# Nanobody substitutions against a DUF3006 domain-containing protein

The target is a DUF3006 domain-containing protein from Eubacteriales.

Target sequence: MREQAVVDRFEGDFIILETDHGMIEIPRSHAPVMAGEGMVVWYEGDRILEIDEEETARREAMTRRRFERILGKK

Starting nanobody, numbered sequentially along the chain: QVQLVESGGGMVQPGGSLRLSCAASGFPLQNSNLSWVRRAPGKGPEWVSVIYRFGGSVSYADSVEGRFTISRDNAKNTLYLQMNSLKPEDTALYYCARPKGGLRPPDFYWGQGTQVTVSS

Computed backbone of the complex, before any changes:
């Protein structure tokens, strides 16, 4: 069953994903070439299946809006 | 694996300056939204500054804008807060914070904090 995760960083030939179950390593060859740091992805086992571009954008916008509110901006 | 360690706090007179550091490990600092948060005695947390990932724009709480400067050194994986014109109300335990990248409601990794005391 596929799950979502966030690309945390690249280490050598691996992509490190932050998942609900902790950090996991995915071989770079098992991921779309466009997978990049901070993106939300769908993964299963040791493969990144696709990038969730809509969720990535939504989370970035929500995160920025939340920080601005917390800081007292509009 | 994600670890944040704050340092640089101390005791300073009003009008003085301090520079806080936050050494990060377990993730590349440049790819995260990072913030400085303070907790004054008897009060809840107050976000004072954010540096956004991608593009690196910054934002400040009105109470510190013009006096504090957030910055980062990607080569040293370290976040900084330059605090100038310090006031007694800036006395607090200062933390750096990183949002967790998980898919649950917003949560944060925190450091242990570094104490800043501003008094005559």
């Amino acid at each position: 069953m596929r799950e979502q995760a966030v690309v945390d960083r690249f280490e050598g030939d691996f992509i490190i994903l932050e998942t609900d179950h902790g950090m996991i390593e995915i071989p770079r060859s098992h991921a779309p070439v466009m997978a990049g740091e901070g993106m939300v992805v769908w993964y299963e086992g040791d493969r990144i299946l696709e990038i969730d571009e809509e969720e990535t954008a939504r989370r970035e916008a929500m995160t920025r809006r939340r920080f601005e509110r917390i800081l007292g901006k509009k | 694996q994600v670890q944040l360690v704050e340092s640089g706090g101390g005791m300073v007179q009003p009008g003085g300056s301090l520079r806080l550091s936050c050494a990060a490990s377990g993730f590349p600092l440049q790819n995260s939204n990072l913030s400085w948060v303070r907790r004054a005695p008897g009060k809840g947390p107050e976000w004072v500054s954010v540096i956004y990932r991608f593009g690196g724009s910054v934002s400040y709480a009105d109470s510190v804008e013009g006096r504090f400067t957030i910055s980062r050194d990607n080569a040293k994986n370290t976040l900084y807060l330059q605090m100038n014109s310090l006031k007694p109300e800036d006395t607090a335990l200062y933390y750096c914070a990183r949002p967790k990248g998980g898919l649950r409601p917003p949560d944060f990794y925190w450091g242990q904090g570094t104490q800043v005391t501003v008094s005559s």

All structures and outcomes described here are computed predictions, and no binding has been measured.

## 1. Candidate F108I

With F108I, the predicted association of the binder with the target deteriorates sharply. In the starting design, F108 of CDR3 rests against target F67, whereas the variant cannot be placed reliably. Isoleucine is also hydrophobic, so the flat, larger ring probably matters here. The starting design remains the current lead.

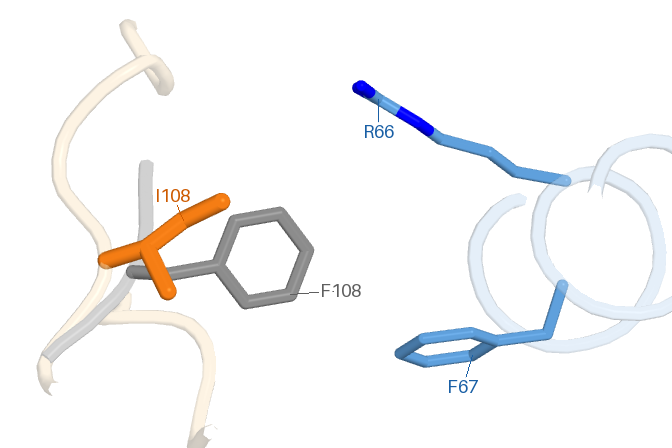
F108I overlaid on the earlier pose near target R66 and F67, with the old side chain gray, the new one orange and target residues blue. Dashes in these pictures mark polar contacts in a single prediction; the text counts only contacts that most of the models share.

## 2. Candidate P106F

Following P106F, the binder is predicted to bind more tightly. P106 in CDR3 has no lasting contact, but phenylalanine lies against target R66 and F67, plausibly burying more of this helix. The pose also shifts: binder N33 gains a hydrogen bond to target E60, binder R53 gains one to the target E37 backbone, and binder F54 meets target M39. Binder G26 and P28 leave target R9, and binder N31 no longer leans on target E37. This candidate becomes the current lead.

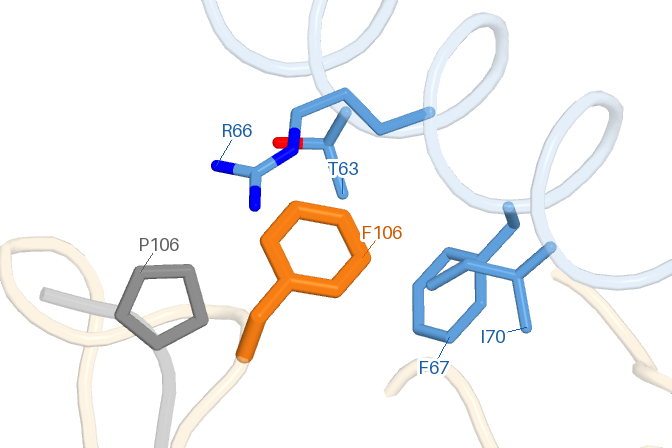
P106F near target T63, R66, F67 and I70, with the old binder overlaid on the new pose.

## 3. Candidate S32Y

The binder is modified through S32Y, and its predicted affinity falls steeply. S32 in CDR1 hydrogen bonds to target E37 in the current lead, and no dependable complex emerges with tyrosine. The hydroxyl group survives, but on a much larger side chain that may be hard to accommodate.

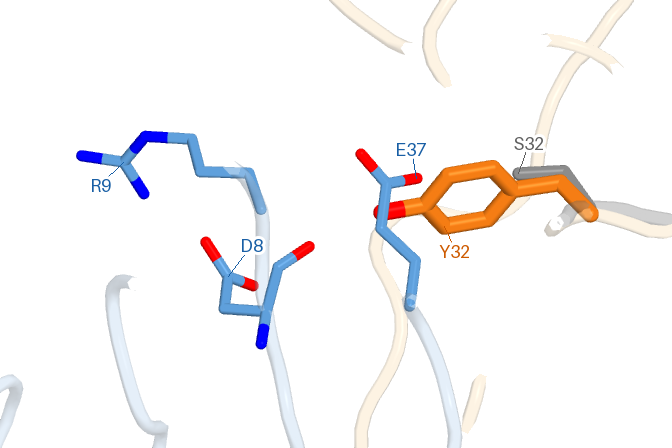
S32Y overlaid on the earlier pose near target D8, R9 and E37.

## 4. Candidate S59E

With S59E, the modelled association deteriorates markedly. S59 in CDR2 forms a hydrogen bond with target E68, while the variant has no well-defined binding mode. Glutamate would bring a negative charge next to that carboxylate, making repulsion a likely cause. Serine is retained.

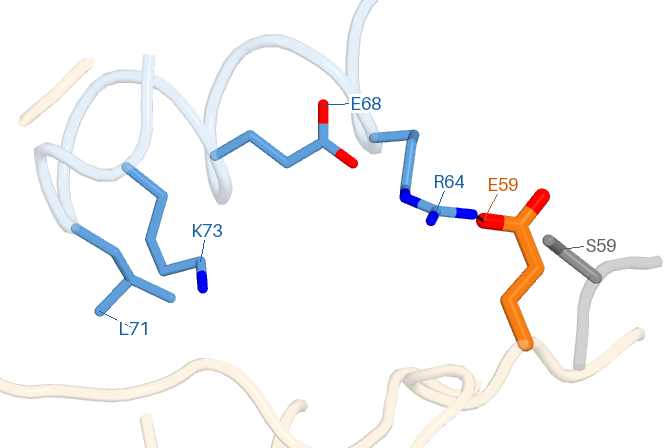
S59E near target R64, E68, L71 and K73.

## 5. Candidate L34M/Y52F/F54V/G101N

Following L34M/Y52F/F54V/G101N, the binder is expected to bind more tightly. In CDR3, G101 only grazes target D8, whereas N101 sits against target V6 and makes backbone hydrogen bonds to target E18 and R59. In CDR2, F52 keeps the ring contacts with target R64 and F67 but lacks the hydroxyl that bonded to target E68. Binder V54 stays against target E60, gives up target M39 and T56, and bonds through its backbone to target R64. Position 34 of CDR1 has no persistent contact in either form.

Among other changes, the salt bridge of binder R98 moves from target E37 to D8. Better seating of CDR3 may contribute, but no substitution is isolated. All four pass into the current lead.

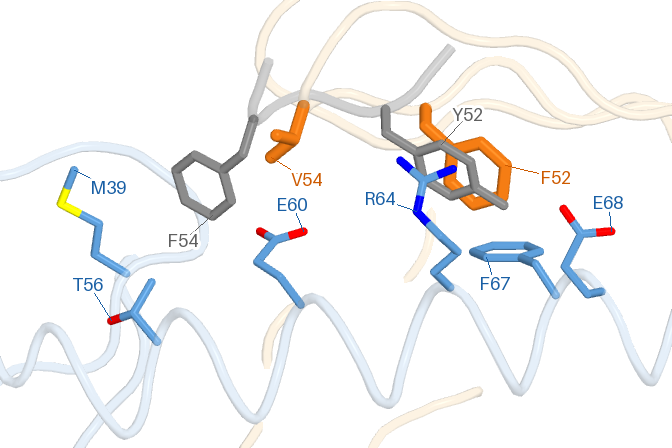
Y52F/F54V near target M39, T56, E60, R64, F67 and E68.

## 6. Candidate S32Y

S32Y is applied to the updated lead, and predicted affinity falls. Binder S32 now has no stable partner, and tyrosine adds a hydrogen bond to target D8. However, binder R98 loses its salt bridge to that aspartate, and binder V50 and P99 lose contact with target L71 and F67, respectively. Tyrosine is thus unfavorable in both backgrounds, which points to its bulk more than to a lost serine bond.

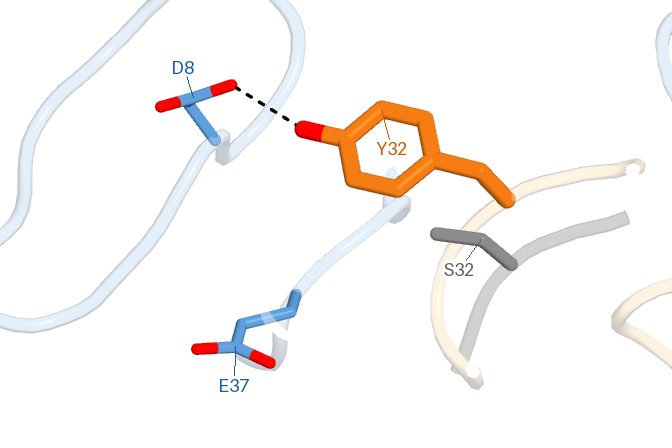
S32Y near target D8 and E37.

## 7. Candidate F52L/P99Y/F106Y/Y109A

With F52L/P99Y/F106Y/Y109A, the computed association deteriorates severely. Binder F52, P99 and F106 all touch target F67 in the current lead, while binder Y109 has no steady partner. The variant yields no trustworthy placement. Reshaping so much of the nonpolar surface around target F67 may spoil the fit, although the individual effects cannot be separated.

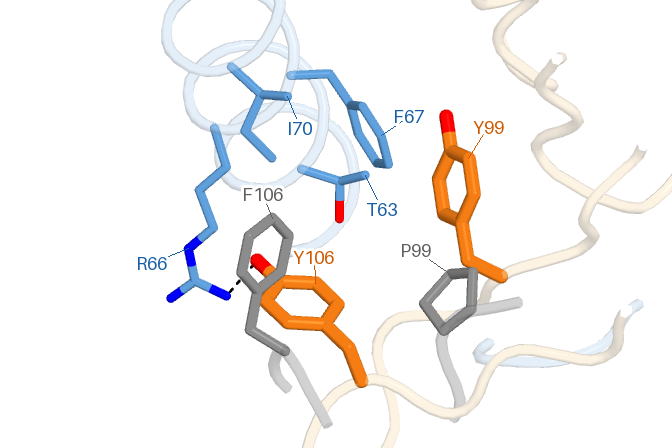
P99Y/F106Y near target T63, R66, F67 and I70.

## 8. Candidate N33Q/R98S/K100R/N101H

Following N33Q/R98S/K100R/N101H, the binder is predicted to bind far less tightly. In the current lead, N33 touches target F67, R98 pairs with target D8, K100 skims target E18, and N101 engages target V6, E18 and R59. Serine cannot preserve the salt bridge, which is one possible cause, but the variant's position is too uncertain to show which contacts fail.

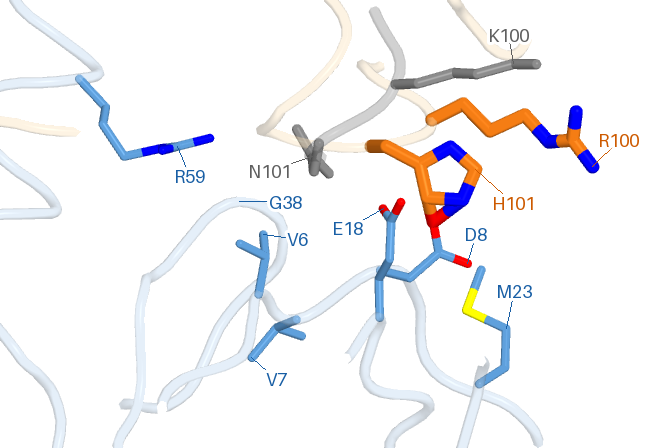
K100R/N101H near target V6, D8, E18, M23 and R59.

## 9. Candidate R53F

The binder is modified through R53F, and its computed affinity falls. R53 in CDR2 forms a salt bridge with target E60, whereas phenylalanine only brushes target E37 and E60. Links from binder N31, R98 and N101 to target E37, D8 and E18, respectively, are also lost. This acidic patch appears to suit a positive charge better than a nonpolar ring, and arginine is retained.

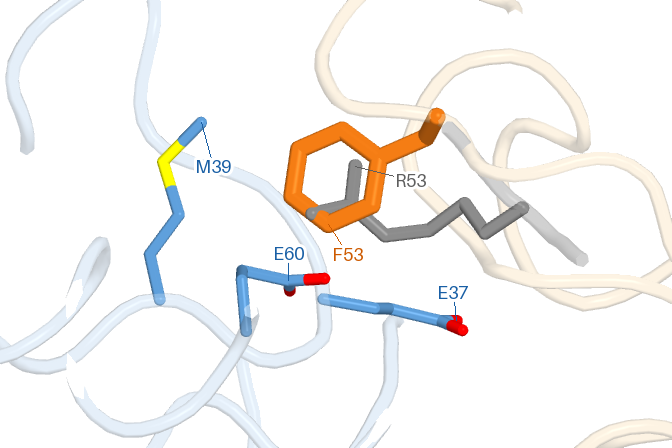
R53F near target E37, M39 and E60.

## 10. Candidate S32I/N33R/K100R/Y109F

With S32I/N33R/K100R/Y109F, the predicted association deteriorates greatly. Of the binder residues replaced, only N33 has a substantial contact, with target F67. No credible arrangement is found for the variant. Larger side chains at adjacent CDR1 positions may crowd the interface, but the contacts do not establish a cause.

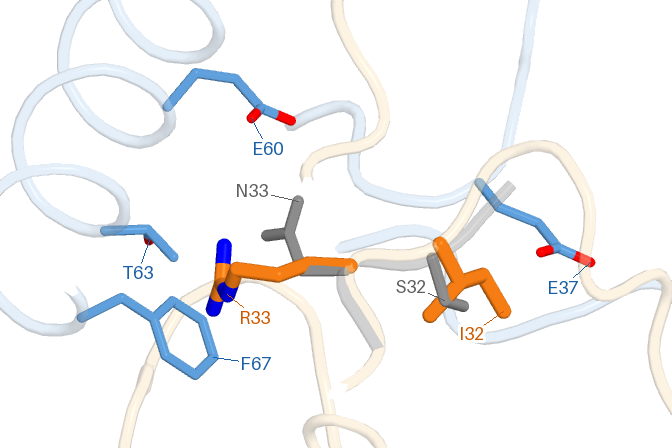
S32I/N33R overlaid on the earlier pose near target E37, E60, T63 and F67.

## 11. Candidate N33D

Following N33D, the binder is expected to bind about as tightly as the current lead. Both side chains rest against target F67. Their shapes are nearly identical, suggesting that this CDR1 position tolerates a negative charge when size is preserved. The substitution is not carried forward.

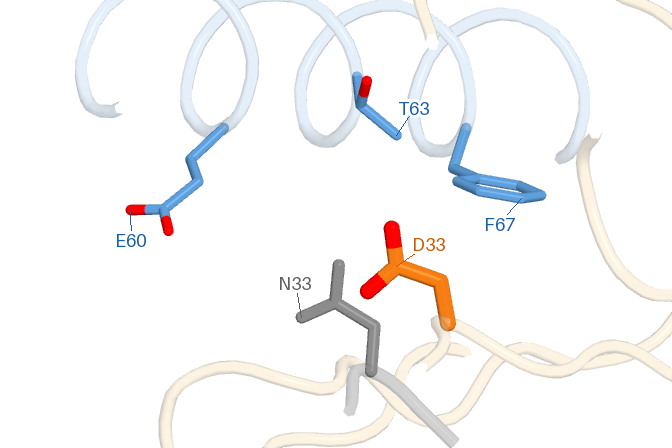
N33D near target E60, T63 and F67.

## 12. Candidate G102P

G102P is introduced, and modelled affinity falls. G102 in CDR3 makes a backbone hydrogen bond to target R59, while proline instead lies against target V6 and G38. Binder L103 gains contact with target E18, but binder R98, P99 and N101 lose their links to target D8, F67 and E18, respectively. Proline restricts the backbone and lacks an amide hydrogen, so it probably forces a less suitable loop shape.

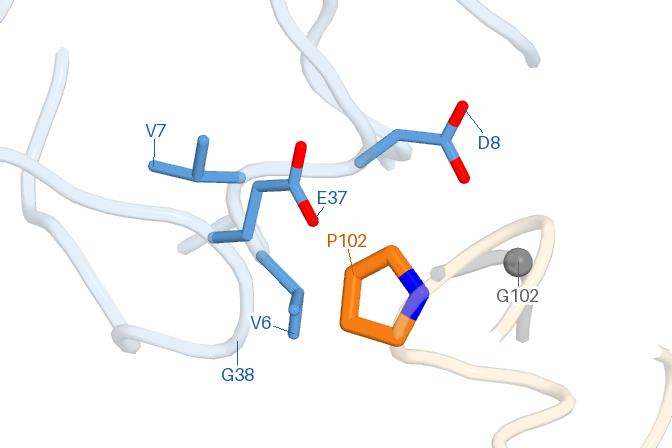
G102P near target V6, D8, E37 and G38, with the old binder overlaid on the new pose.

## 13. Candidate N31T/R98W/K100S/F106Y

With N31T/R98W/K100S/F106Y, the modelled association deteriorates sharply. In the current lead, N31 touches target E37, R98 pairs with target D8, K100 scarcely reaches target E18, and F106 covers target R66, F67 and I70. The variant cannot be positioned with confidence. It shares F106Y with candidate 7 and the removal of R98 with candidate 8, making both suspect, although neither is tested alone.

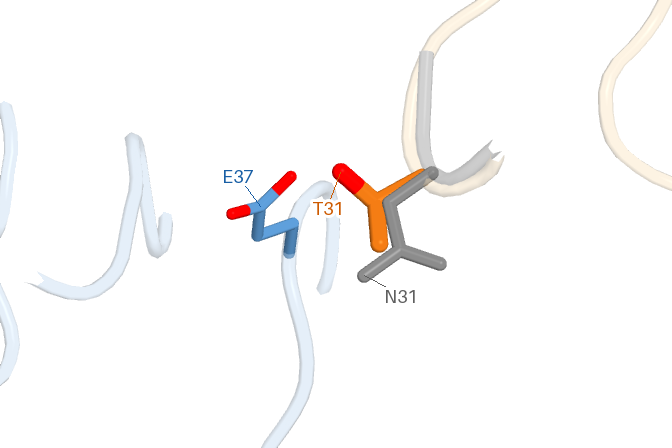
N31T overlaid on the earlier pose near target E37.

## 14. Candidate P28T

Following P28T, the binder is predicted to bind more tightly. P28 in CDR1 has no lasting contact, whereas T28 forms a backbone hydrogen bond to target E37. Replacing proline frees a backbone amide and relaxes the loop, either of which could enable this bond. Binder R53 regains its bond to the target E37 backbone, and binder Y109 now touches and hydrogen bonds to target D8, although binder N31 loses its packing against target E37. This candidate becomes the current lead.

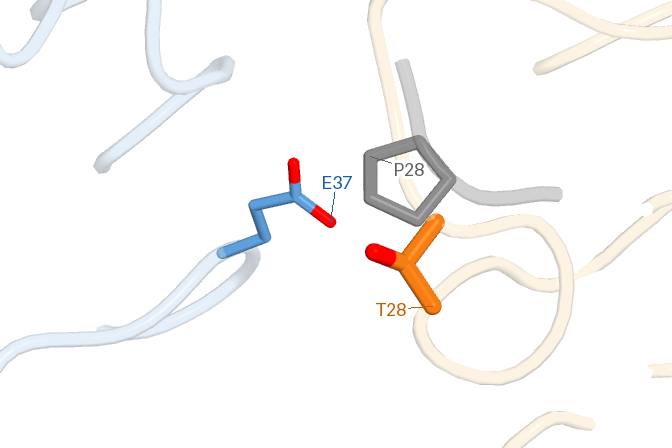
P28T near target E37.

## 15. Candidate F27N/V50M/F106E/Y109N

The binder is modified through F27N/V50M/F106E/Y109N, and its predicted affinity falls steeply. Binder F27 is marginal to the interface, but V50 sits against target F67 and L71, F106 against target T63, R66 and F67, and Y109 against target D8. No reliable complex is obtained for the variant. Replacing a ring with a charge beside target F67 is plausibly costly, though any of the substitutions could contribute.

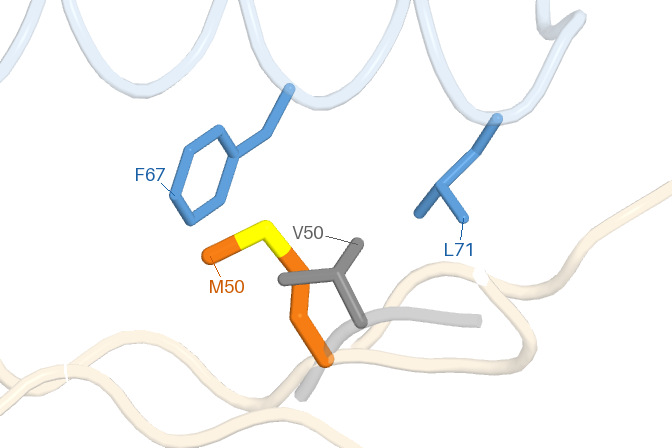
V50M near target F67 and L71.

## 16. Candidate N101R

With N101R, the predicted association seems to hold. Arginine keeps the contact with target V6 and the backbone bond to target E18, reaches target E37 and G38, and adds a salt bridge and a hydrogen bond at target D8. Binder T28, N31 and R53 also gain contacts. However, binder Y109 leaves target D8, and binder R98 loses its bond to that residue's backbone. The arginine may simply displace existing partners of the aspartate, and it is not adopted.

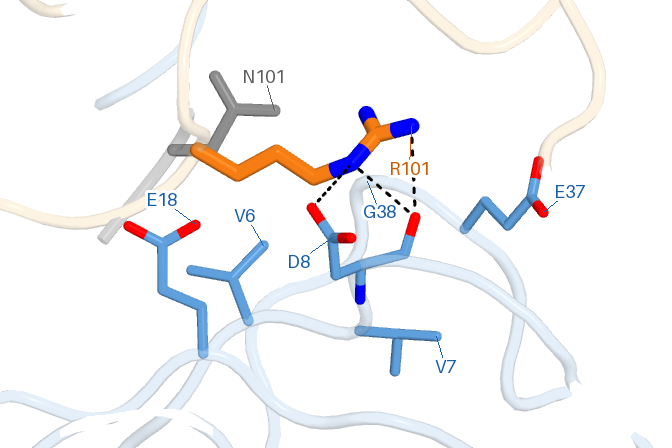
N101R near target V6, D8, E18, E37 and G38.

## 17. Candidate N33V/V54R/K100Y/N101K

Following N33V/V54R/K100Y/N101K, the binder is expected to bind far less tightly. Binder V33 still touches target F67, and binder Y100 reaches target M23. Binder R54 lacks the former backbone bond to target R64, while binder K101 keeps its backbone bond to target E18 but leaves target V6. Elsewhere, binder P99 loses target F67 and binder F106 gains target I70. These modest changes do not fully explain so large a decline.

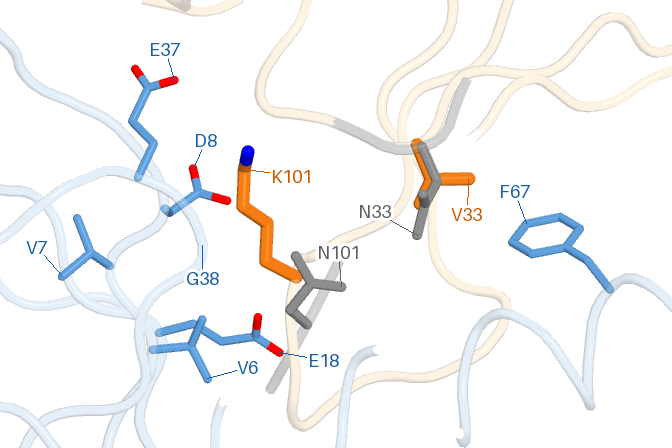
N33V/N101K near target V6, D8, E18, E37 and F67.

## What the predictions favor

The best design overall is candidate 14, which carries P28T/L34M/Y52F/F54V/G101N/P106F. It is predicted to bind far better than the starting nanobody, although confidence in its interface is only moderate.

Final sequence: QVQLVESGGGMVQPGGSLRLSCAASGFTLQNSNMSWVRRAPGKGPEWVSVIFRVGGSVSYADSVEGRFTISRDNAKNTLYLQMNSLKPEDTALYYCARPKNGLRPFDFYWGQGTQVTVSS

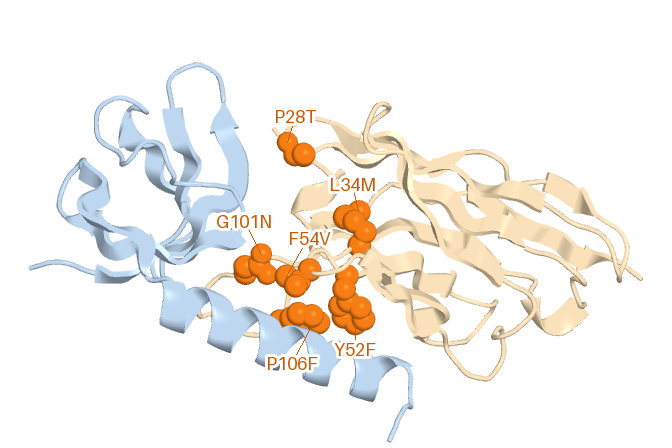
The final complex, with the target pale blue, the binder pale orange and side chains that differ from the start shown as orange spheres.

The predictions favor a largely nonpolar enclosure for target F67 and its helical neighbors, formed by binder N33, W47, V50, F52, P99, F106 and F108. Single substitutions support phenylalanine at binder positions 106 and 108, while position 33 accepts either asparagine or aspartate.

Around this core, they favor complementary polar groups. Binder R53 and R98 supply positive charges to target E60 and D8, and binder S59 and Y109 offer hydroxyls to target E68 and D8. Framework D62 and E65 pair with target K73, although neither is varied. Backbone bonds also appear important, with binder T28 reaching target E37, and binder N101 and G102 reaching target E18.

On the binder, the predictions disfavor proline at 28 or 102, tyrosine at 32, phenylalanine at 53, glutamate at 59 and isoleucine at 108. They also give little reason to add a contact that displaces existing ones, particularly around target D8.